# Designing a minibinder for fluoroacetyl-CoA thioesterase

The target is fluoroacetyl-CoA thioesterase from Spirochaetota.

Target sequence: MELKEGIFAEKEIIVEEKYVASHLGSGGVPVYATPMMVLHMEETSRLVVDHLLEPGKATVGAFIAVKHLAPTPKGMRVHIRSELVKIEGRMLTFKVEAWDEVEKVGEAEHLRSIIDIERFAERIEKKKAIAASK

Starting minibinder sequence: GNEPEYLRKVTVESEDGELYVVAEPLVEENGKKWAAIRIFEKETGRMIAQVMLPYTDDEEDLEEQGKAFLRAISR

In silico complex, binder last:
């Protein structure tokens, strides 16, 4: 399989206690936390491409816009699908959707940039040196 | 027109000071009401994440969700 528009990955999770919102409103029911859904959407997007990159390359998240459309109770399954819909140079655009056992519960546009791992590591070390000199 | 005086934003910075979150309790899009959590890079002002949720009048809960999201993305 090669890196091209239309490839996709899927992930299934069960809404375990660790994925439930840590803060519930008055009288709230334990439900799938939005930050966890976003994390799972990002993870699914990485699954689409991580194994297809040239040696020495990786992706880093550049942007995500999410709509959390409906709540999912603890214990229910959530299916997440991420599709690579556009390649523009190093920029990869994913369309991500999530469904629980009843309905669509989320959708997102997610952008990841292909980076050279060595150059990225050098940039990070340079930033650390600058911060240490202050 | 008169803007509702209760419409307000809540801003919180990440521990490392590189990101901040703005939680907005009422945003309208396509005739539907939402709450929005947006995360920005402090240095550039660039928005790196936007999360739209069903509208809520519980602003304290929205603020706590924004803080949780900021912690999750800044890891």
């Amino acid at each position: 399989m090669e890196l091209k528009e239309g490839i996709f990955a899927e992930k299934e999770i069960i809404v375990e206690e660790k994925y439930v919102a840590s803060h519930l409103g008055s009288g709230g029911v334990p439900v799938y936390a939005t930050p966890m859904m976003v994390l799972h959407m990002e993870e699914t997007s990485r699954l689409v491409v991580d194994h297809l990159l040239e040696p020495g390359k990786a992706t880093v998240g550049a942007f995500i816009a999410v709509k959390h459309l409906a709540p999912t109770p603890k214990g229910m399954r959530v299916h997440i699908r991420s599709e690579l819909v556009k390649i523009e140079g190093r920029m990869l655009t994913f369309k991500v959707e999530a469904w629980d056992e009843v309905e669509k519960v989320g959708e997102a546009e997610h952008l990841r940039s292909i980076i050279d791992i060595e150059r990225f590591a050098e940039r990070i070390e340079k930033k650390k040196a600058i911060a240490a000199s202050k | 027109g008169n803007e509702p005086e209760y419409l307000r934003k809540v801003t919180v910075e990440s521990e490392d000071g590189e990101l901040y979150v703005v939680a907005e309790p009422l945003v309208e899009e396509n005739g539907k009401k939402w709450a929005a959590i947006r995360i920005f890079e402090k240095e550039t002002g660039r928005m790196i994440a936007q999360v739209m949720l069903p509208y809520t009048d519980d602003e304290e809960d929205l603020e706590e969700q924004g803080k949780a999201f900021l912690r999750a993305i800044s890891r």

All structures and changes in binding described here come from computation, not from experiment.

## The binder's fourth strand and its surroundings

Problem: What does M47L, in the loop leading into the binder's fourth strand, do to the starting design?

Solution: The substitution is predicted to be beneficial. Methionine and leucine both pack against the target's F63, so the contacts alone do not explain the gain. Leucine is less flexible and may give up less freedom when it settles against the aromatic ring. This mutant becomes the working design.

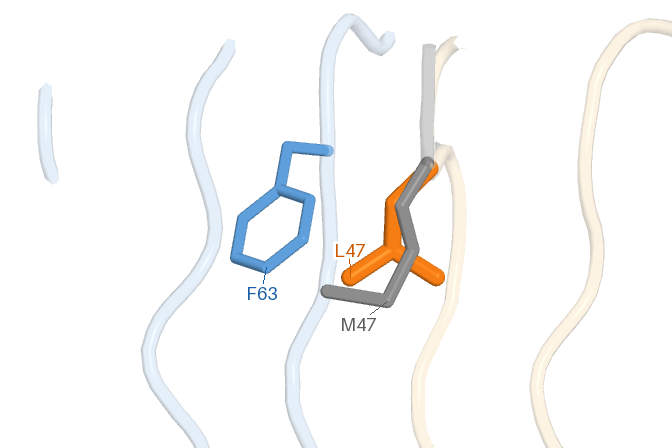
M47L beside the target's F63, with the old side chain in gray, the new one in orange and target residues in blue. Dashes in these pictures mark polar contacts in a single prediction; the text goes by what most predictions agree on, which may be fewer bonds.

Problem: How does L47M/L53E/D58E, which alters the fourth strand and the loops on either side, compare with the working design?

Solution: The predicted effect is negative, and the mutant cannot be placed reliably on the target. In the working design, the binder's L47 packs against target F63, its L53 lies against target T34 and H68, and its D58 grazes target G25 and S26. With the substitutions made together and no trustworthy complex to inspect, none can be singled out.

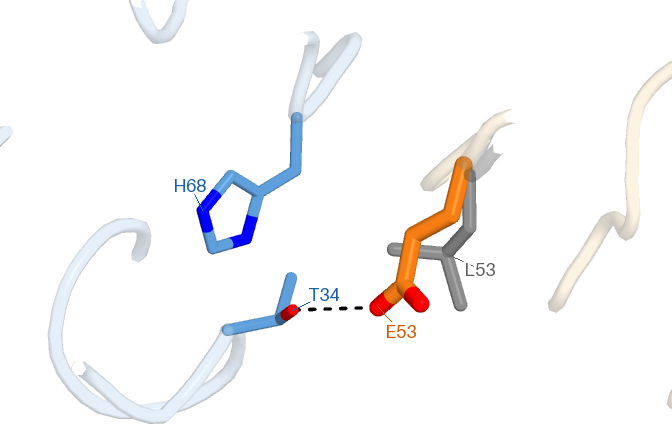
L53E with the target's T34 and H68.

Problem: What follows from D58N/E64D/F69N, which changes a binder loop and the helix after it?

Solution: This mutant is predicted to be deleterious, and its position on the target is uncertain. Beforehand, the binder's D58 makes only glancing contact, its E64 rests on target H23, and its F69 covers target P35 and V38. Shorter, polar side chains might cover those surfaces less well, though their separate effects are unknown.

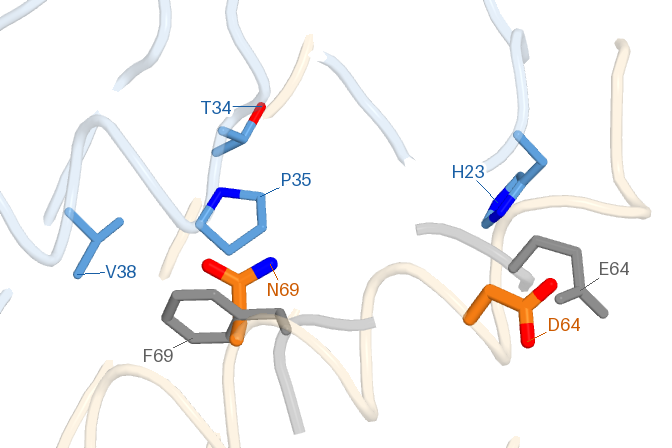
F69N and E64D with the target's H23, T34, P35 and V38.

Problem: What is the effect of R46D, in the loop before the binder's fourth strand?

Solution: The predicted effect is strongly negative. The binder's R46 hydrogen-bonds to the backbone of target A62, whereas the mutant has no dependable binding arrangement. Aspartate is much shorter, reverses the charge and cannot ordinarily donate a hydrogen bond. The new negative charge may matter more than the loss of the bond itself.

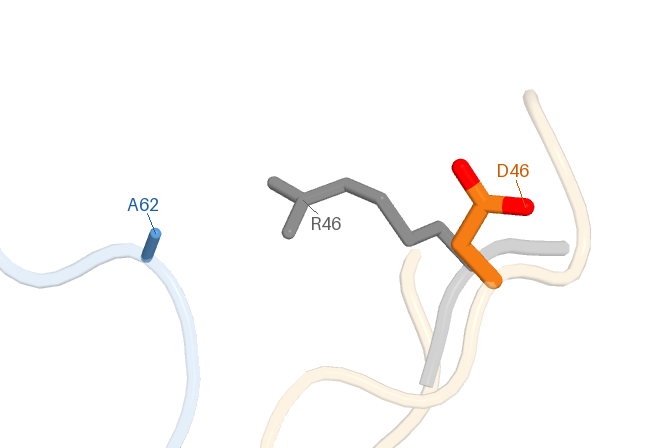
R46D near the target's A62, with the mutant overlaid on the earlier design's pose.

Problem: How does the design respond to E60F, in the loop before the binder's helix?

Solution: The substitution is predicted to be neutral. The binder's E60 only brushes target H23, and the phenylalanine lies against target G25 instead. A glycine in a loop offers little surface to bury, which may be why the new contact brings no advantage. The working design keeps E60.

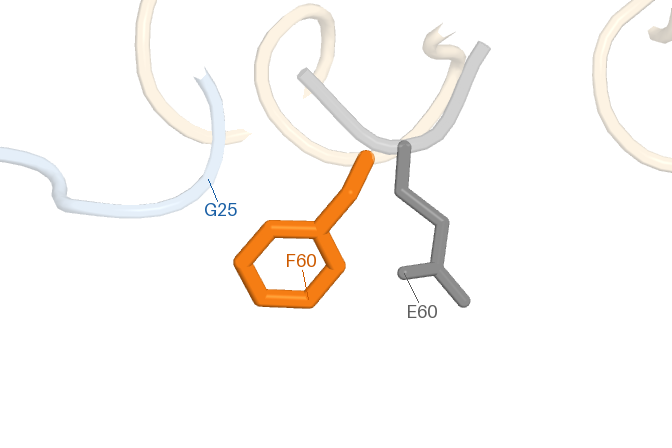
E60F with the target's G25.

Problem: What does R46Y/I48L/A68D do, with changes in a loop, the fourth strand and the helix of the binder?

Solution: The combination is predicted to be neutral and is not kept. The binder's Y46 loses the hydrogen bond to target A62, while L48 preserves the backbone pairing with target I64, which does not require a particular side chain. The binder's D68 hydrogen-bonds to target S22, where alanine just grazed target P35. Elsewhere, binder V51 gains packing on target V66, and binder Q50 loses it on target A65. Gains and losses may cancel, but the bond to A62 appears dispensable in this setting.

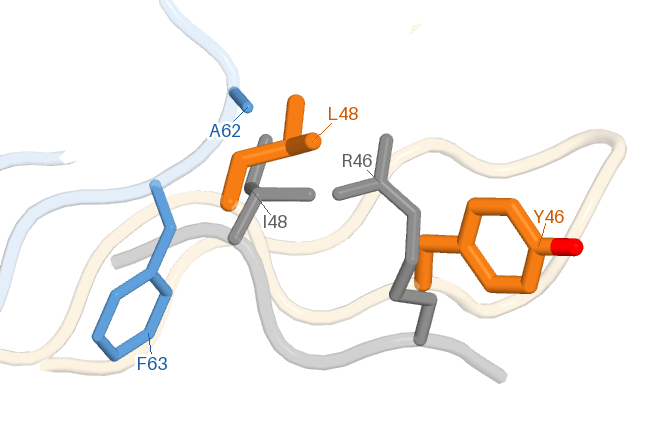
I48L and R46Y with the target's A62 and F63.

Problem: What happens when Q50E puts a charge on the binder's fourth strand?

Solution: The predicted effect is positive. Both residues form backbone hydrogen bonds with target I64 and V66, and glutamate actually loses the packing that glutamine had on target A65. The contacts therefore leave the gain unexplained, although a longer-range electrostatic effect is possible. Q50E joins M47L in the working design.

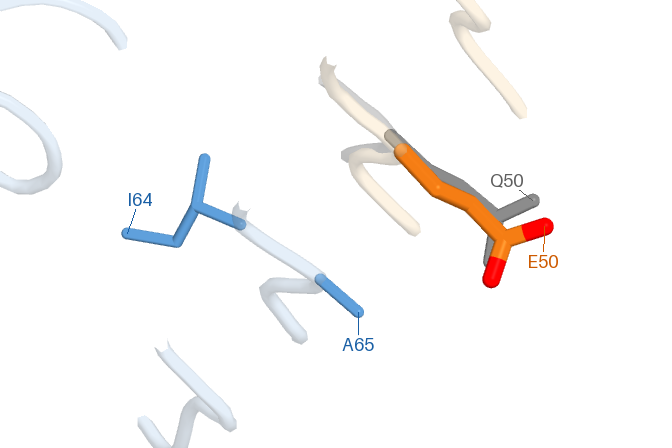
Q50E with the target's I64 and A65.

Problem: What does D58E do on its own in the loop after the binder's fourth strand?

Solution: It is predicted to be neutral. Neither the aspartate nor the glutamate makes lasting contact with the target here, so a slightly longer side chain of the same charge has little to act on. The working design is unchanged.

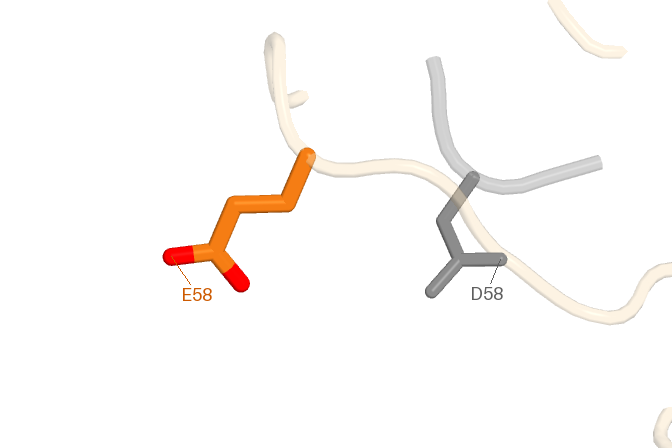
D58E, with the old binder overlaid on the new pose and no target residue close enough to be drawn.

Problem: And what does L53E do on its own, on the binder's fourth strand?

Solution: The substitution is predicted to be deleterious. Leucine packs against target T34 and H68; glutamate keeps the packing on T34 and adds a hydrogen bond to it, but loses H68. Elsewhere, the binder's E29 and W34 lose their salt bridge and packing with target K67, and its D61 loses a hydrogen bond to target H23. In this setting, the new bond seems not to repay those losses.

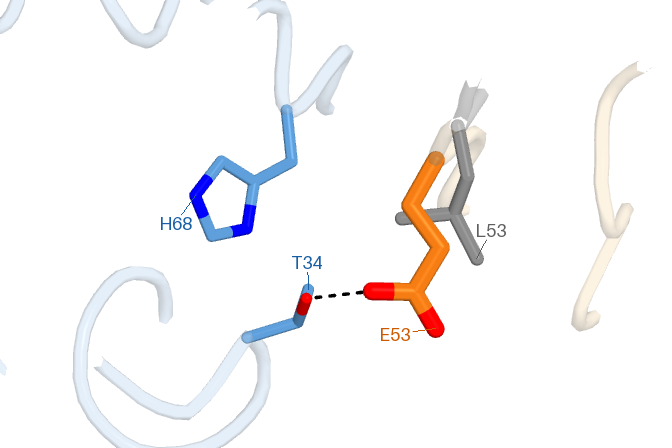
L53E with the target's T34 and H68.

## The binder's helix and supporting sheet

Problem: How does L53E/D58E/F69H fare, combining those two substitutions with one in the binder's helix?

Solution: This mutant is predicted to be beneficial, and all three substitutions enter the working design. The binder's E53 again trades packing on target H68 for a hydrogen bond to T34, and E58 makes no lasting contact. Its H69 packs on target T34 and P35 but, unlike phenylalanine, does not reach V38. Binder E50 and T56 gain packing on target F63 and G25, respectively, while binder E29 loses its salt bridge to target K67 and binder W34 leaves target L69.

Neither L53E nor D58E helps alone, which suggests that F69H matters, either by itself or in partnership with them. A smaller, more polar ring may suit a site shared with a glutamate, but F69H is not tested separately.

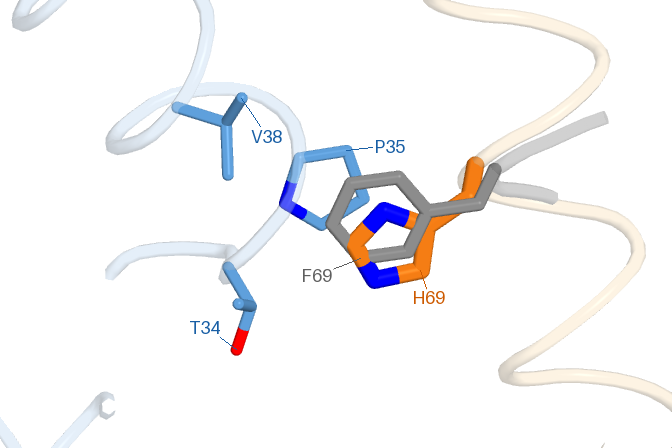
F69H with the target's T34, P35 and V38.

Problem: What is the result of R71Y, farther along the binder's helix?

Solution: The predicted effect is negative. The binder's R71 hydrogen-bonds to target S22, and tyrosine makes no persistent contact in its place. Tyrosine can also donate a hydrogen bond, but its rigid ring probably cannot position the donor as arginine's flexible chain does.

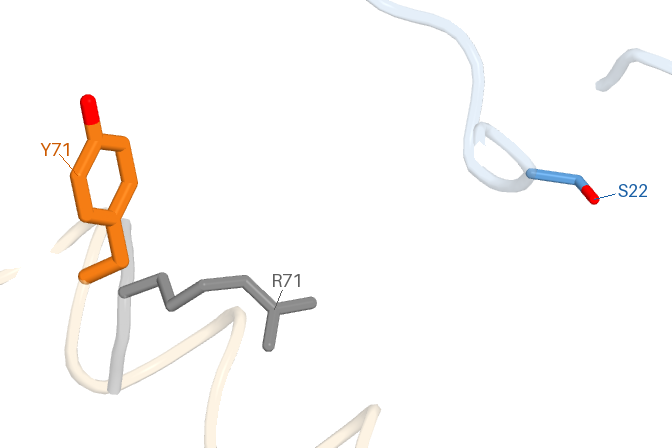
R71Y with the target's S22.

Problem: How does the neighboring helix position respond to A72D?

Solution: The substitution is predicted to be strongly deleterious. The binder's A72 lightly touches target P35 and M36. Aspartate packs against P35, and binder E50 loses its packing on target F63. Closer contact is probably costly here, because it brings a charged group against a nonpolar surface with no partner to make up for lost water.

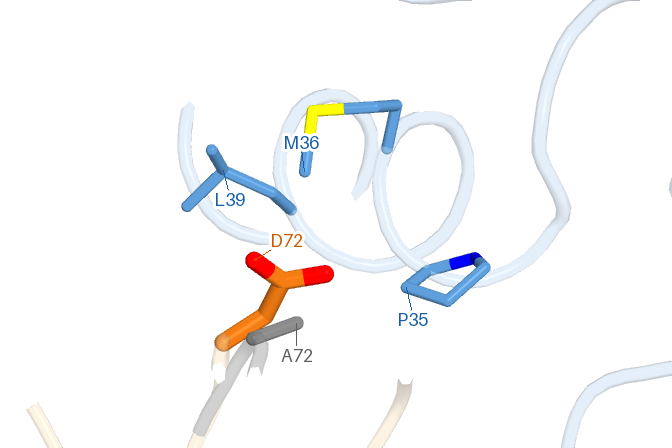
A72D with the target's P35, M36 and L39.

Problem: What does P25F/A35Q do, in the binder's second and third strands?

Solution: The predicted effect is strongly positive, and both substitutions are carried forward. Neither position holds a contact with the target before or after. Elsewhere, binder E29 regains its salt bridge to target K67, binder W34 returns to target L69, and binder E58 packs on target G25. Packing is lost between binder E50, V51 and T56 and target F63, V66 and G25, respectively.

The benefit is probably indirect. Proline lacks a backbone NH and often disrupts a strand, so replacing it may help the sheet present its binding residues. The share due to A35Q is unknown.

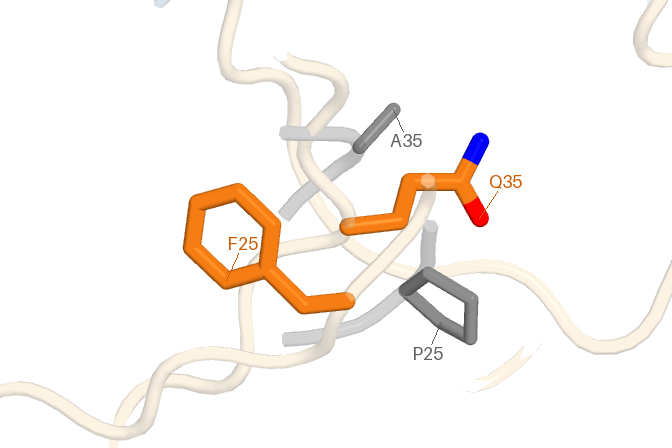
P25F and A35Q, with the old binder overlaid on the new pose and no target residue close enough to be drawn.

Problem: How does I48V/P54G/I73F, spanning the binder's fourth strand and helix, compare with the new working design?

Solution: It is predicted to be strongly deleterious. The binder's V48 keeps the backbone pairing with target I64. Its P54 grazes target H68 and L69, whereas G54 grazes only H68. Its I73 lightly touches target V38, E42 and I64, and F73 packs on V38 and I64. The contacts do not account for so large a drop; glycine may loosen the strand, or phenylalanine may crowd the interface.

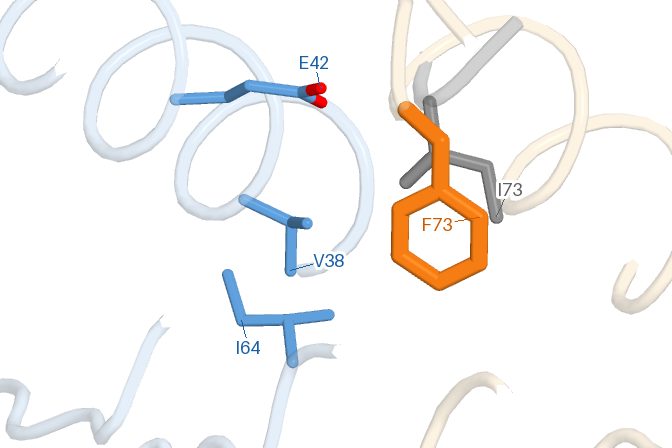
I73F with the target's V38, E42 and I64.

## Around the paired strands

Problem: What happens when E50L makes this position on the binder's fourth strand nonpolar?

Solution: The predicted effect is negative. Glutamate and leucine both pair with the backbone of target I64 and V66 and pack on target A65, so the contacts give no reason. Glutamate has now outperformed both glutamine and leucine, which suggests that its charge is useful even without a salt bridge.

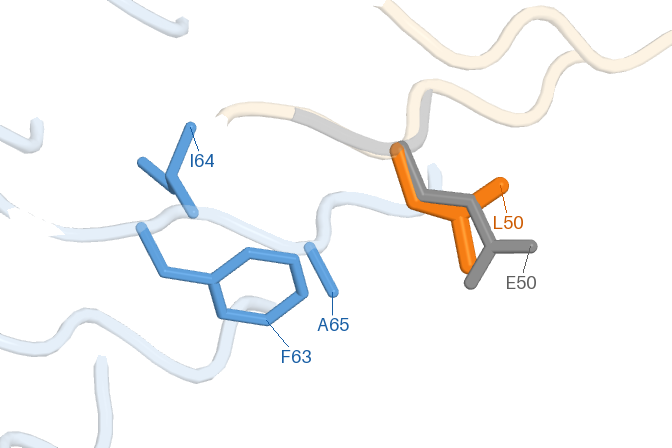
E50L with the target's F63, I64 and A65.

Problem: What is the effect of E29K/W34Y/R46Y, in the binder's second and third strands and a loop?

Solution: The mutant is predicted to be strongly deleterious, with no reliable placement on the target. In the working design, binder E29 forms a salt bridge with target K67, binder W34 packs on target K67 and L69, and binder R46 hydrogen-bonds to target A62. R46Y is tolerated in an earlier combination, so suspicion falls on the other two: lysine could repel K67, and tyrosine offers less surface than tryptophan.

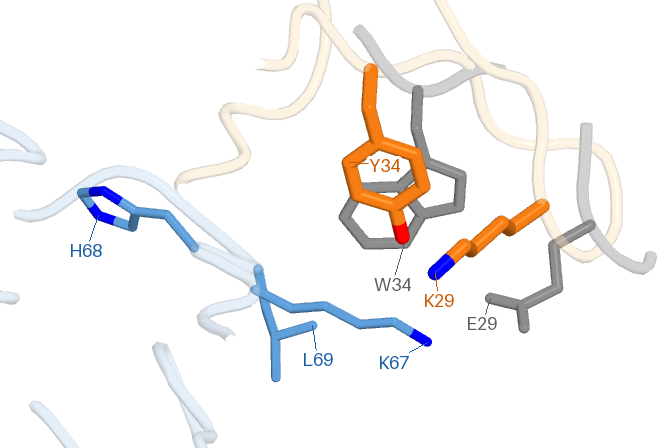
W34Y and E29K with the target's K67, H68 and L69, the mutant overlaid on the earlier design's pose.

Problem: What does E29A alone do, on the binder's second strand?

Solution: The predicted effect is strongly negative, and the modelled complex becomes uncertain. Alanine cannot form the salt bridge to target K67, so that pairing probably matters in this design. An earlier mutant improved while losing the bridge, however, so the glutamate may also support the binder's own structure.

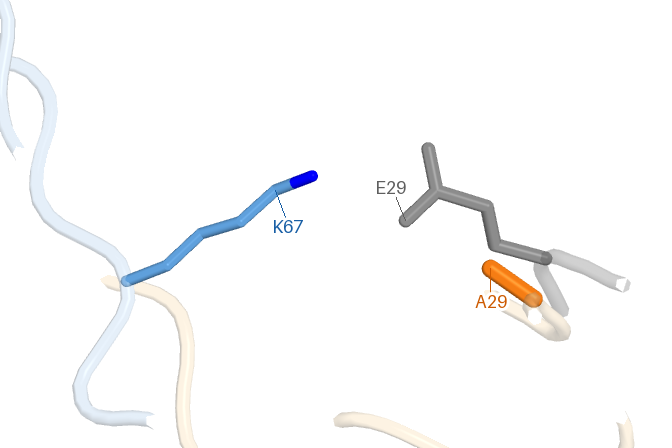
E29A near the target's K67, with the mutant overlaid on the earlier design's pose.

## The helix facing the target's P35

Problem: How does the design respond to A68Y in the binder's helix?

Solution: The substitution is predicted to be strongly deleterious. The binder's A68 packs against target P35, while the mutant has no convincing bound position. The smaller aspartate is tolerated here in an earlier combination, which points to tyrosine's bulk as the likely difficulty.

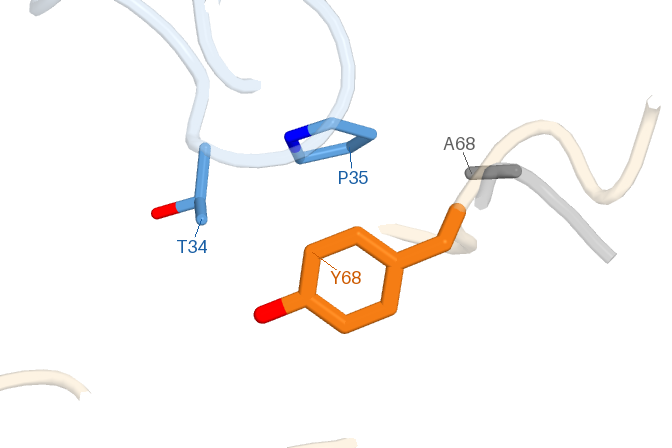
A68Y with the target's T34 and P35.

Problem: What follows from L47I/H69W, in a binder loop and the helix?

Solution: The predicted effect is strongly negative, although contacts are added. The binder's I47 packs on target F63 as leucine does. Its W69 keeps histidine's packing on target T34 and P35 and extends to V38, and binder V51 gains packing on target V66. The contacts do not explain the loss. Tryptophan may be too large, or isoleucine's branching may strain the loop.

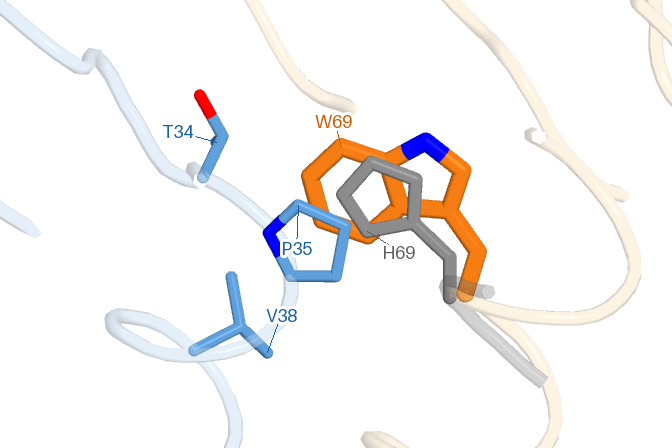
H69W with the target's T34, P35 and V38.

## What the target wants from a binder

The best design is the starting sequence with P25F/A35Q/M47L/Q50E/L53E/D58E/F69H. It is predicted to bind far better than the start, and its interface is modelled with confidence.

Final sequence: GNEPEYLRKVTVESEDGELYVVAEFLVEENGKKWQAIRIFEKETGRLIAEVMEPYTDEEEDLEEQGKAHLRAISR

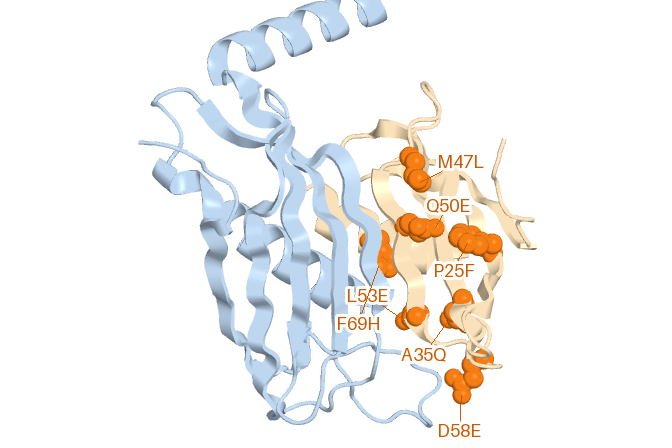
The whole final complex, with the target in pale blue, the binder in pale orange and side chains that differ from the start as orange spheres.

The predictions favor a binder strand whose backbone pairs with target I64, V66 and H68, here through I48, E50 and M52. Along that strand and the loop before it, they favor glutamate at binder position 50 and leucine at 47, against target F63. Binder R46 hydrogen-bonds to target A62, and aspartate is to be avoided in its place. Target K67 is best met by an acidic residue, binder E29, with binder W34 packing on both K67 and L69.

On the binder's helix, the predictions favor alanines at 68 and 72, against target P35 and L39, and arginine over tyrosine at 71. Bulk at 68 and a negative charge at 72 are to be avoided. Binder H69 and E53, beside target T34, are favored as part of a set with E58, whereas E53 alone is not.

Added packing does not by itself improve predicted binding. Residues that never touch the target also count, since the predictions strongly favor F25 and Q35 together in the binder's supporting sheet.